Designing a minibinder against a bacterial immunity protein

The target is the Immunity MXAN-0049 protein domain-containing protein, or possibly one domain of it: MYFELEVEIGQKYGVIEWPTVPDGVFGFQASDLITVSVPEPVVFLVDNTGEHPPIDFVTSFMPVFSNRLVDAFRRAGVDNMQTFKAFLKNPVTGETWDSYQVVNVLGKIACADLVNSVYEGPDGMDYEFEELVIDTDRANGALLFRLAESHGMIIVNNSVLDYMYDKDDDPIFDGVDFIPIKSTHSI

The starting design is a 68-residue minibinder: MDIFAGYTPEERRKGEIKQKLYQIIFIAFQSKRQVRRLKDKMSEEDANRLLSILSEVDRAAKELLKEV

A model of the two together, with the target as the first chain:
């Protein structure tokens, strides 16, 4: 069973200015290993304050995870994240948060069941899914990946969620949504 | 180290423009997904109007991206 990884809807505070980086290094094109030197820390400007501190999953465009969220993915067995130190800075108050990483999710998997999904496109290489259905045989047990049919989507295996909820099934991490995806088998 | 080291001023400007267009495309993409998730909490007519607006934003940004 697979889930879409997203920032929880309705966030009032967050990134107001993303850092400028070479064409696609951290964005939609960042499924390939980054081999150029990245100046660290990578600085994101935010409107968070001490009363409204940043969440664990800050933005999904250039995915920014808290250090503790990265650690949870790694404990779950995820080994395909390339990470760089990130600072979140409020340019008005001067407040800074330094326990974050910007993350390149390595690998795209073409596992959309286009027969059972509801979608528009493709537009270029990307489909736009109203209802995504994943072929689990093609996903082949992968833990964390980008969907090859829609690069903006990050997909997570159910086994990773065991590290995201406490003993009472309460979320450990702030601002992280795991949205269930319907599945089919090739047979 | 400057991540743009070895780029001409023109290549740097193009990279900055491309990044902003990708940000706009991503915002439209994510906003449409959020509208679809909230569809039961708004009228179908309002949801479809928002999706149509965001699709026009996406189309315009993608057209500009082809010229960069």
């Amino acid at each position: 069973m697979y889930f879409e990884l997203e920032v929880e809807i309705g966030q009032k505070y967050g990134v107001i200015e993303w850092p400028t980086v070479p064409d696609g290094v951290f964005g939609f094109q960042a499924s390939d290993l980054i081999t150029v030197s990245v100046p660290e820390p990578v600085v994101f400007l935010v409107d968070n304050t001490g009363e409204h501190p940043p969440i664990d999953f800050v933005t999904s465009f250039m995915p920014v995870f808290s250090n503790r969220l990265v650690d949870a993915f790694r404990r779950a067995g995820v080994d395909n994240m390339q990470t760089f130190k990130a600072f979140l800075k409020n340019p008005v108050t001067g407040e800074t948060w330094d326990s974050y990483q910007v993350v390149n999710v390595l690998g795209k998997i073409a596992c959309a069941d286009l027969v059972n999904s509801v979608y528009e496109g493709p537009d270029g290489m990307d489909y736009e899914f109203e209802e995504l259905v994943i072929d689990t045989d093609r996903a082949n047990g992968a833990l964390l990946f980008r969907l090859a049919e829609s690069h903006g989507m990050i997909i997570v295996n159910n086994s990773v969620l065991d590290y995201m909820y406490d003993k009472d099934d309460d979320p450990i991490f702030d601002g992280v949504d795991f949205i269930p995806i319907k599945s089919t088998h090739s047979i | 180290m400057d991540i743009f080291a070895g780029y001409t001023p023109e290549e740097r400007r193009k990279g900055e423009i491309k990044q902003k267009l990708y940000q706009i495309i991503f915002i439209a993409f994510q906003s449409k997904r959020q509208v679809r998730r909230l569809k039961d909490k708004m009228s179908e007519e309002d949801a479809n109007r928002l999706l149509s607006i965001l699709s026009e934003v996406d189309r315009a940004a993608k057209e500009l991206l082809k010229e960069v």

The site combines target loops bearing Trp18, Pro22 and Phe61 with strands bearing the acidic Glu4, Glu6, Glu128 and Asp177. The binder meets it mainly through its opening loop and first helix. All structures and outcomes here come from a structural model, so they are plausible predictions that no experiment has confirmed. Each variant is made from, and compared with, the best design so far, called the incumbent.

What comes of Phe4→Ser/Gln19→Val/Gln30→Asn? The binder's Phe4 rests on target residues 20–22, its Gln19 hydrogen-bonds to the target backbone at Pro19 and Val21, and its Gln30 bonds to target Glu6 and Ser60. The set is predicted to be harmful. Ser4 holds no lasting contact, and Val19 and Asn30 only graze the target. Shortening these side chains probably costs more than new contacts from binder Arg37 repay.

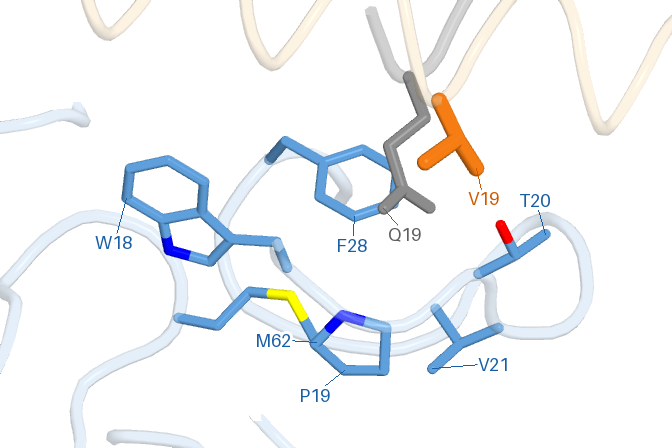
Gln19→Val, with the old side chain gray, the new one orange and target residues, including Pro19, Thr20 and Val21, blue. These views use one predicted model apiece and draw its polar contacts as dashes; the text goes by what most predictions agree on, which may be fewer bonds.

How does Met1→Pro/Phe29→Trp/Gln30→Leu fare? Met1, at the binder's tip, brushes target Ser37 and Pro39; on the first helix, Phe29 meets target Gly152 and Gln30 bonds to Glu6 and Ser60. By the model, this variant is more likely to bind, and it becomes the incumbent. Pro1 settles on target Pro39, Trp29 also reaches Met153, and Leu30 lies against Glu6, while binder Arg37 pairs with target Asp177. Broader packing may outweigh the lost hydrogen bonds, though no edit can be credited alone.

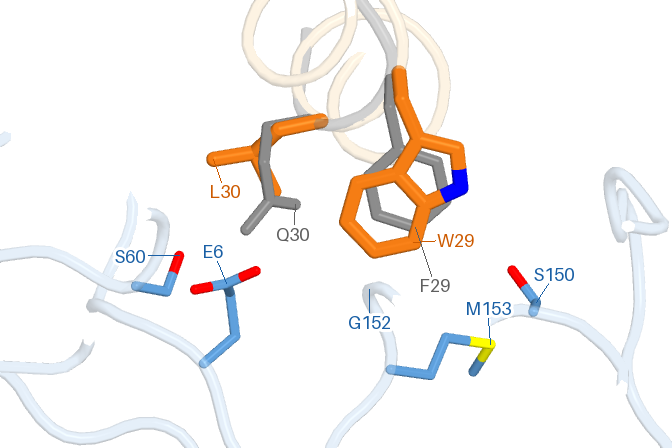
Phe29→Trp/Gln30→Leu beside target Glu6, Ser60, Gly152 and Met153.

What does Asp2→Glu/Gln19→Arg/Leu30→Phe do? Binder Asp2 has no regular partner, Gln19 engages target Pro19 and Thr20, and Leu30 touches target Glu6. The combination is predicted to be harmful. Glu2 stays free and Phe30 still meets Glu6, but Arg19 leans on target Val21 without a backbone bond, and the binder's Glu16, Lys18 and Tyr22 lose contacts. The long arginine may unsettle this stretch of helix.

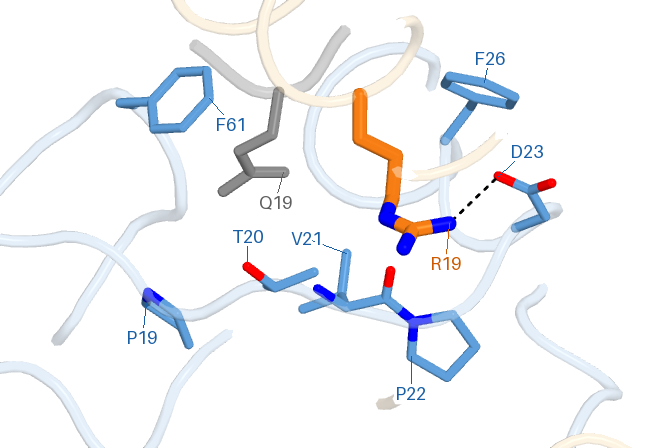
Gln19→Arg near target Pro19, Thr20, Val21 and Asp23.

What follows from Lys18→Tyr/Arg37→Met? Binder Lys18 forms a salt bridge with target Asp23, and Arg37 forms one with target Asp177 while lying across Ile9 and Ile179. The model makes this variant less likely to bind. Tyr18 finds the target's Phe26, Met37 retains only Ile179, and contacts shift at the binder's Phe26 and Arg33. Removing positive charges from an acidic site is a likely cause.

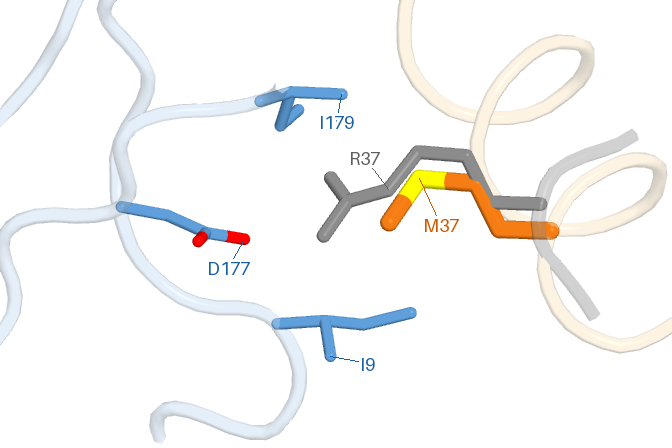
Arg37→Met with target Ile9, Asp177 and Ile179.

How does Lys18→Arg/Phe26→Thr/Arg37→Ser compare? It edits the same salt-bridging residues along with binder Phe26, which nestles against target Phe28, Ser60 and Phe61. It is predicted to be very harmful. The model cannot place the binder reliably, so no new contacts can be read. Losing both a central aromatic ring and the long arginine at 37 plausibly leaves too little to seat the helix.

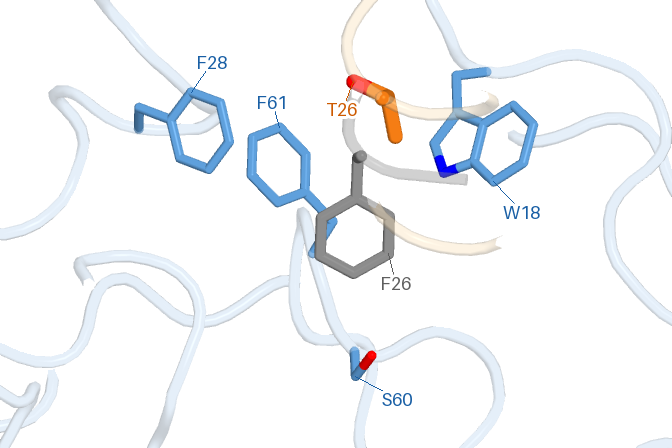
Phe26→Thr with target Trp18, Phe28, Ser60 and Phe61.

What about Phe4→Leu/Phe26→Glu/Arg33→Lys? Binder Phe4 covers target residues 20–22, and Phe26 meets target Phe28, Ser60 and Phe61. Arg33 pairs with target Glu4, bonds to the Phe129 backbone and touches Met153. This variant is far less likely to bind, by the model. Leu4 retains target Val21 and Pro22, Glu26 bonds to the backbone of Ser60 and Phe61, and Lys33 pairs with Glu4 and Glu6. These polar links may not repay the cost of pulling a carboxylate out of water into an aromatic patch.

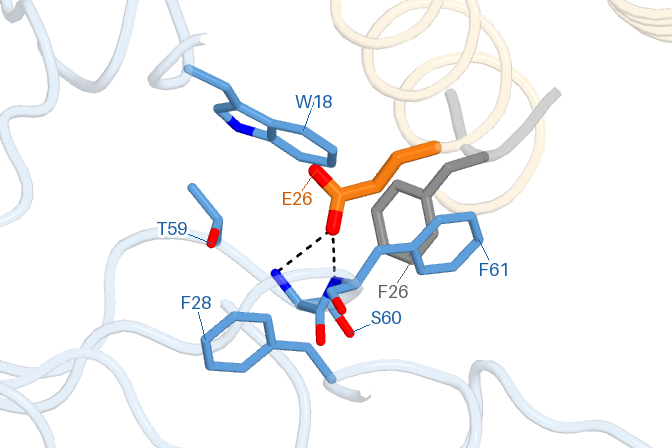
Phe26→Glu among target Trp18, Phe28, Ser60 and Phe61.

What is the effect of Gly15→Ala/Val57→Ile? These binder residues, in the first and second helices respectively, make no persistent contact with the target. The pair is predicted to be helpful and is carried forward. Neither new residue engages the target, so contacts do not explain the gain. Alanine favors a helix more than glycine does, and isoleucine might improve the binder's internal packing.

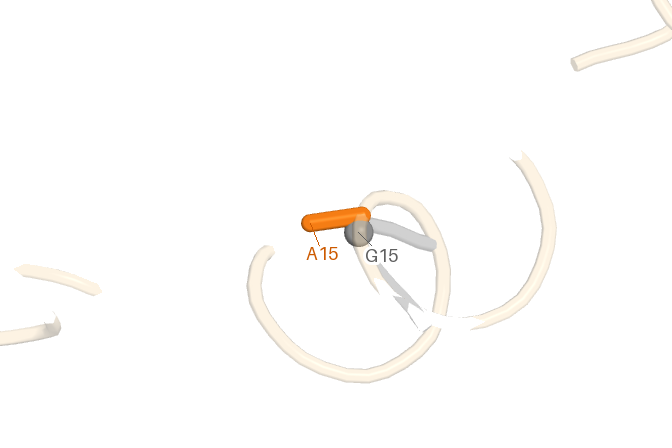
Gly15→Ala, with no target residue near enough to draw.

Where does Gln19→Asn/Arg36→Tyr lead? Binder Gln19 bonds to the target backbone at Pro19 and Val21, while Arg36 pairs with target Glu128 and touches Glu130. The edits are predicted to be harmless, and the incumbent stays. Asn19 keeps the Val21 bond, so a shorter amide seems adequate. Tyr36 retains only Glu130, suggesting that this salt bridge is dispensable.

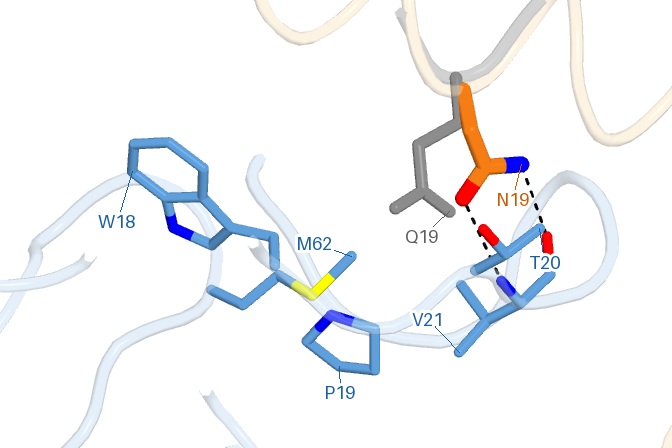
Gln19→Asn beside target Pro19, Thr20 and Val21.

How does the model judge Glu16→Arg/Trp29→Phe? Binder Glu16 rests on target Thr20, and Trp29 on target Gly152 and Met153. It finds the variant less likely to bind. Both replacements keep those partners, but binder Arg37 loses its bridge to target Asp177. Local contacts offer little explanation, although the smaller ring might seat the helix differently.

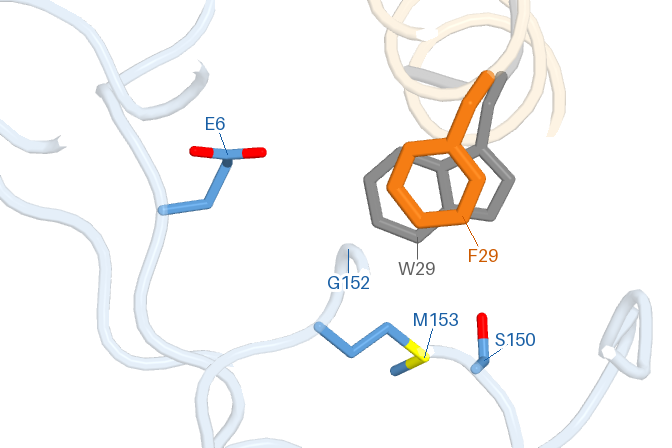
Trp29→Phe near target Gly152 and Met153.

What happens with Tyr22→Asn/Phe26→Tyr? Both original binder rings touch target Phe28 and Phe61, and Phe26 also meets Ser60. The pair is predicted to be harmless and is not adopted. Asn22 keeps only Phe61, whereas Tyr26 preserves the ring's packing and adds hydrogen bonds to target Ser60 and Phe61. Gains and losses may cancel, or both edits may matter little.

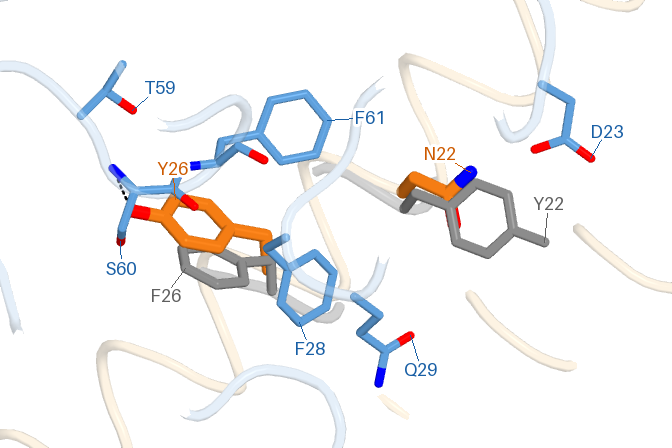
Tyr22→Asn/Phe26→Tyr with target Asp23, Phe28, Ser60 and Phe61.

What results from Glu16→Gln/Arg33→Val? Binder Glu16 touches target Thr20, and Arg33 spans target Glu4, Phe129 and Met153. Binding becomes less likely, by the model. Gln16 still meets Thr20, but Val33 loses hold of the target, and binder Arg37 leaves target Ile9. A short, uncharged valine probably cannot replace arginine's reach and polar bonds.

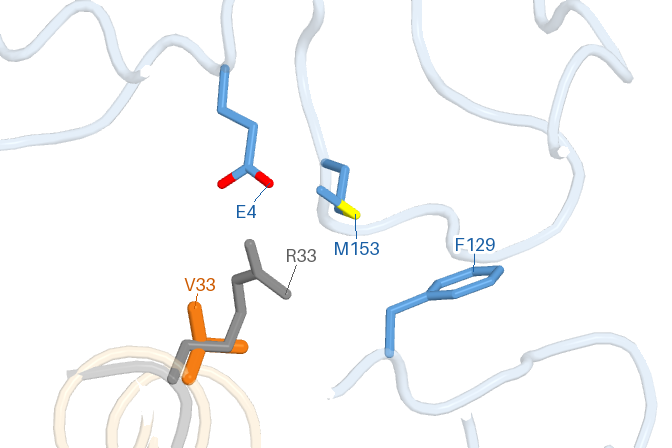
Arg33→Val with target Glu4, Phe129 and Met153.

How does Glu16→Arg/Gln19→Leu/Leu30→His turn out? Binder Glu16 and Gln19 both touch target Thr20, Gln19 bonds to the backbone on either side of it, and Leu30 meets target Glu6. The set is predicted to be harmful. Arg16 keeps its partner, Leu19 presses against target Thr20, Phe61 and Met62, and His30 bonds to Glu6. Leucine's side chain cannot hydrogen-bond, so it may cover polar backbone groups without satisfying them.

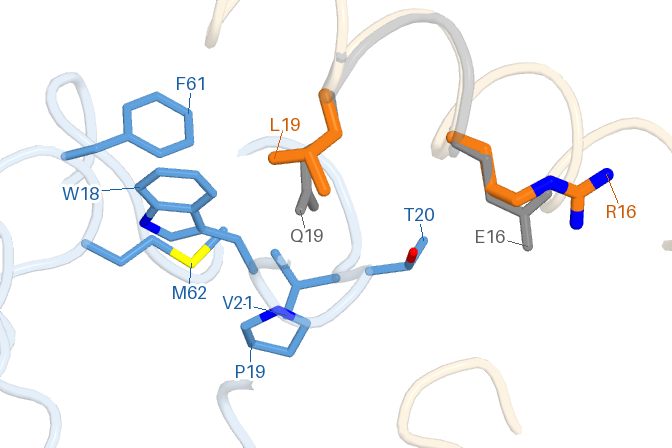
Glu16→Arg/Gln19→Leu near target Thr20, Phe61 and Met62.

What does Ile3→Tyr/Phe4→Leu do in the binder's opening loop? Ile3 touches target Val21, Pro22, Val38 and Pro39, and Phe4 covers target residues 20–22. By the model, the variant is about as likely to bind, so the incumbent stands. Tyr3 meets target Pro19, Val21, Pro39 and Val42, while Leu4 keeps the old partners. This patch seems to accept various sizable, largely nonpolar side chains.

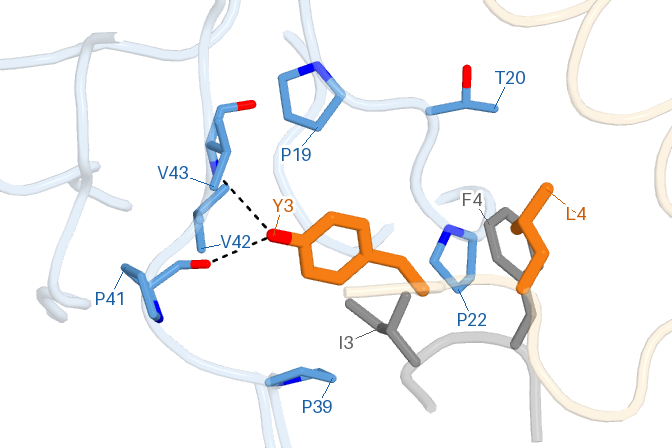
Ile3→Tyr/Phe4→Leu beside target Pro19, Pro22, Pro39 and Val42.

What about Ile3→Val/Gln23→Glu? Binder Ile3 sits among the same target valines and prolines, and Gln23 lies against target Trp18 and Phe61. These edits are predicted to be harmless and are not kept. Val3 retains target Pro22 and Pro39, and Glu23 keeps both rings, though the binder's Gln19 loses its Val21 bond and its Tyr22 leaves Phe28. Similar side-chain shapes probably preserve enough of the fit.

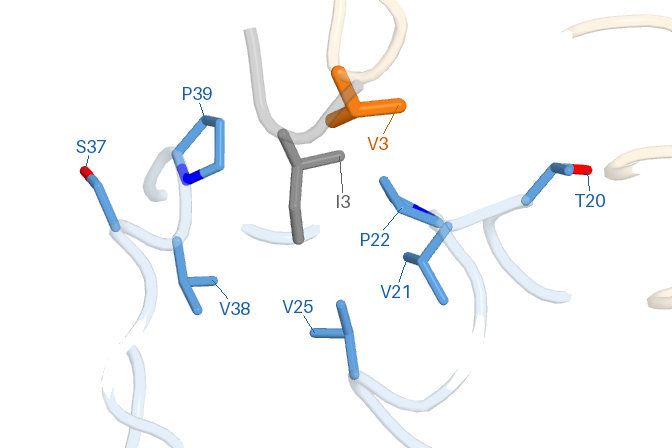
Ile3→Val among target Val21, Pro22, Val38 and Pro39.

How does Tyr22→Lys/Gln23→Glu fare? Binder Tyr22 touches target Phe28 and Phe61, and Gln23 touches target Trp18 and Phe61. Predicted to be helpful, the pair joins the incumbent. Lys22 stays against Phe61 and forms a salt bridge with target Asp23, Glu23 keeps its partners, and the binder's Phe26 and Ile27 now reach target Trp18. Lysine may suit a spot that invites both a hydrocarbon stem and a charged tip, but its effect is not isolated.

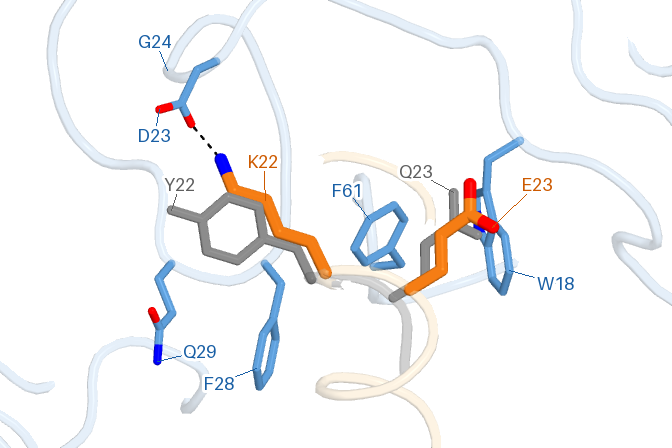
Tyr22→Lys/Gln23→Glu with target Trp18, Asp23, Phe28 and Phe61.

What comes of Ile3→Lys/Lys22→Arg? Binder Ile3 rests on target Val21, Pro22 and Pro39, while Lys22 engages target Asp23 and Phe61. The model rates this variant less likely to bind. Arg22 preserves both interactions, but Lys3 trades target Val21 and Pro22 for Thr20. A charge on that nonpolar patch is the likelier problem.

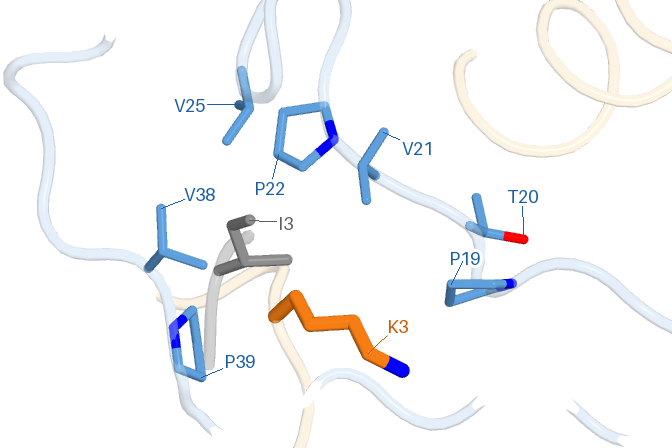
Ile3→Lys near target Thr20, Val21, Pro22 and Pro39.

The best design overall carries Met1→Pro/Gly15→Ala/Tyr22→Lys/Gln23→Glu/Phe29→Trp/Gln30→Leu/Val57→Ile. Its interface is confidently predicted, and by the model it is far more likely to bind than the starting design. Its sequence is: PDIFAGYTPEERRKAEIKQKLKEIIFIAWLSKRQVRRLKDKMSEEDANRLLSILSEIDRAAKELLKEV

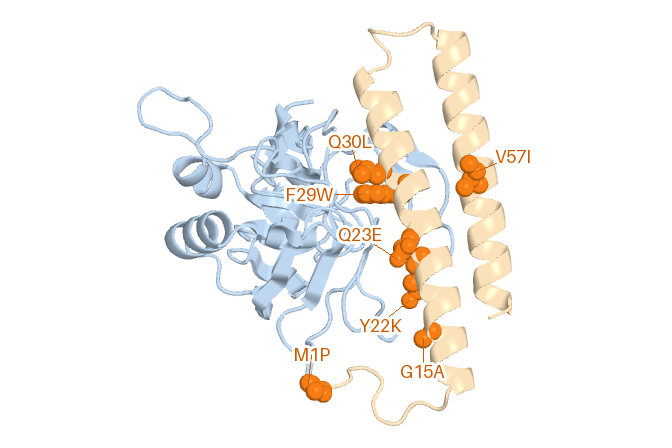
The whole final complex, with the target pale blue, the binder pale orange and side chains that differ from the start as orange spheres.

Because the edits come in groups, lessons about single positions remain inferences. The predictions favor a binder helix with an aromatic center: Phe or Tyr at 26 against target Phe28 and Phe61, with Trp29 and Leu30 nearby. They favor an amide at binder position 19 that bonds to the target backbone, and largely nonpolar side chains at 3 and 4. They also favor long, positive side chains facing the target's acids, with binder Lys22 at Asp23, Arg33 at Glu4 and Arg37 at Asp177. Away from the interface, binder Ala15 and Ile57 are favored together. The predictions argue against a small or charged residue at 26, losing the amide at 19, replacing the arginines at 33 and 37, and putting lysine at 3 or serine at 4.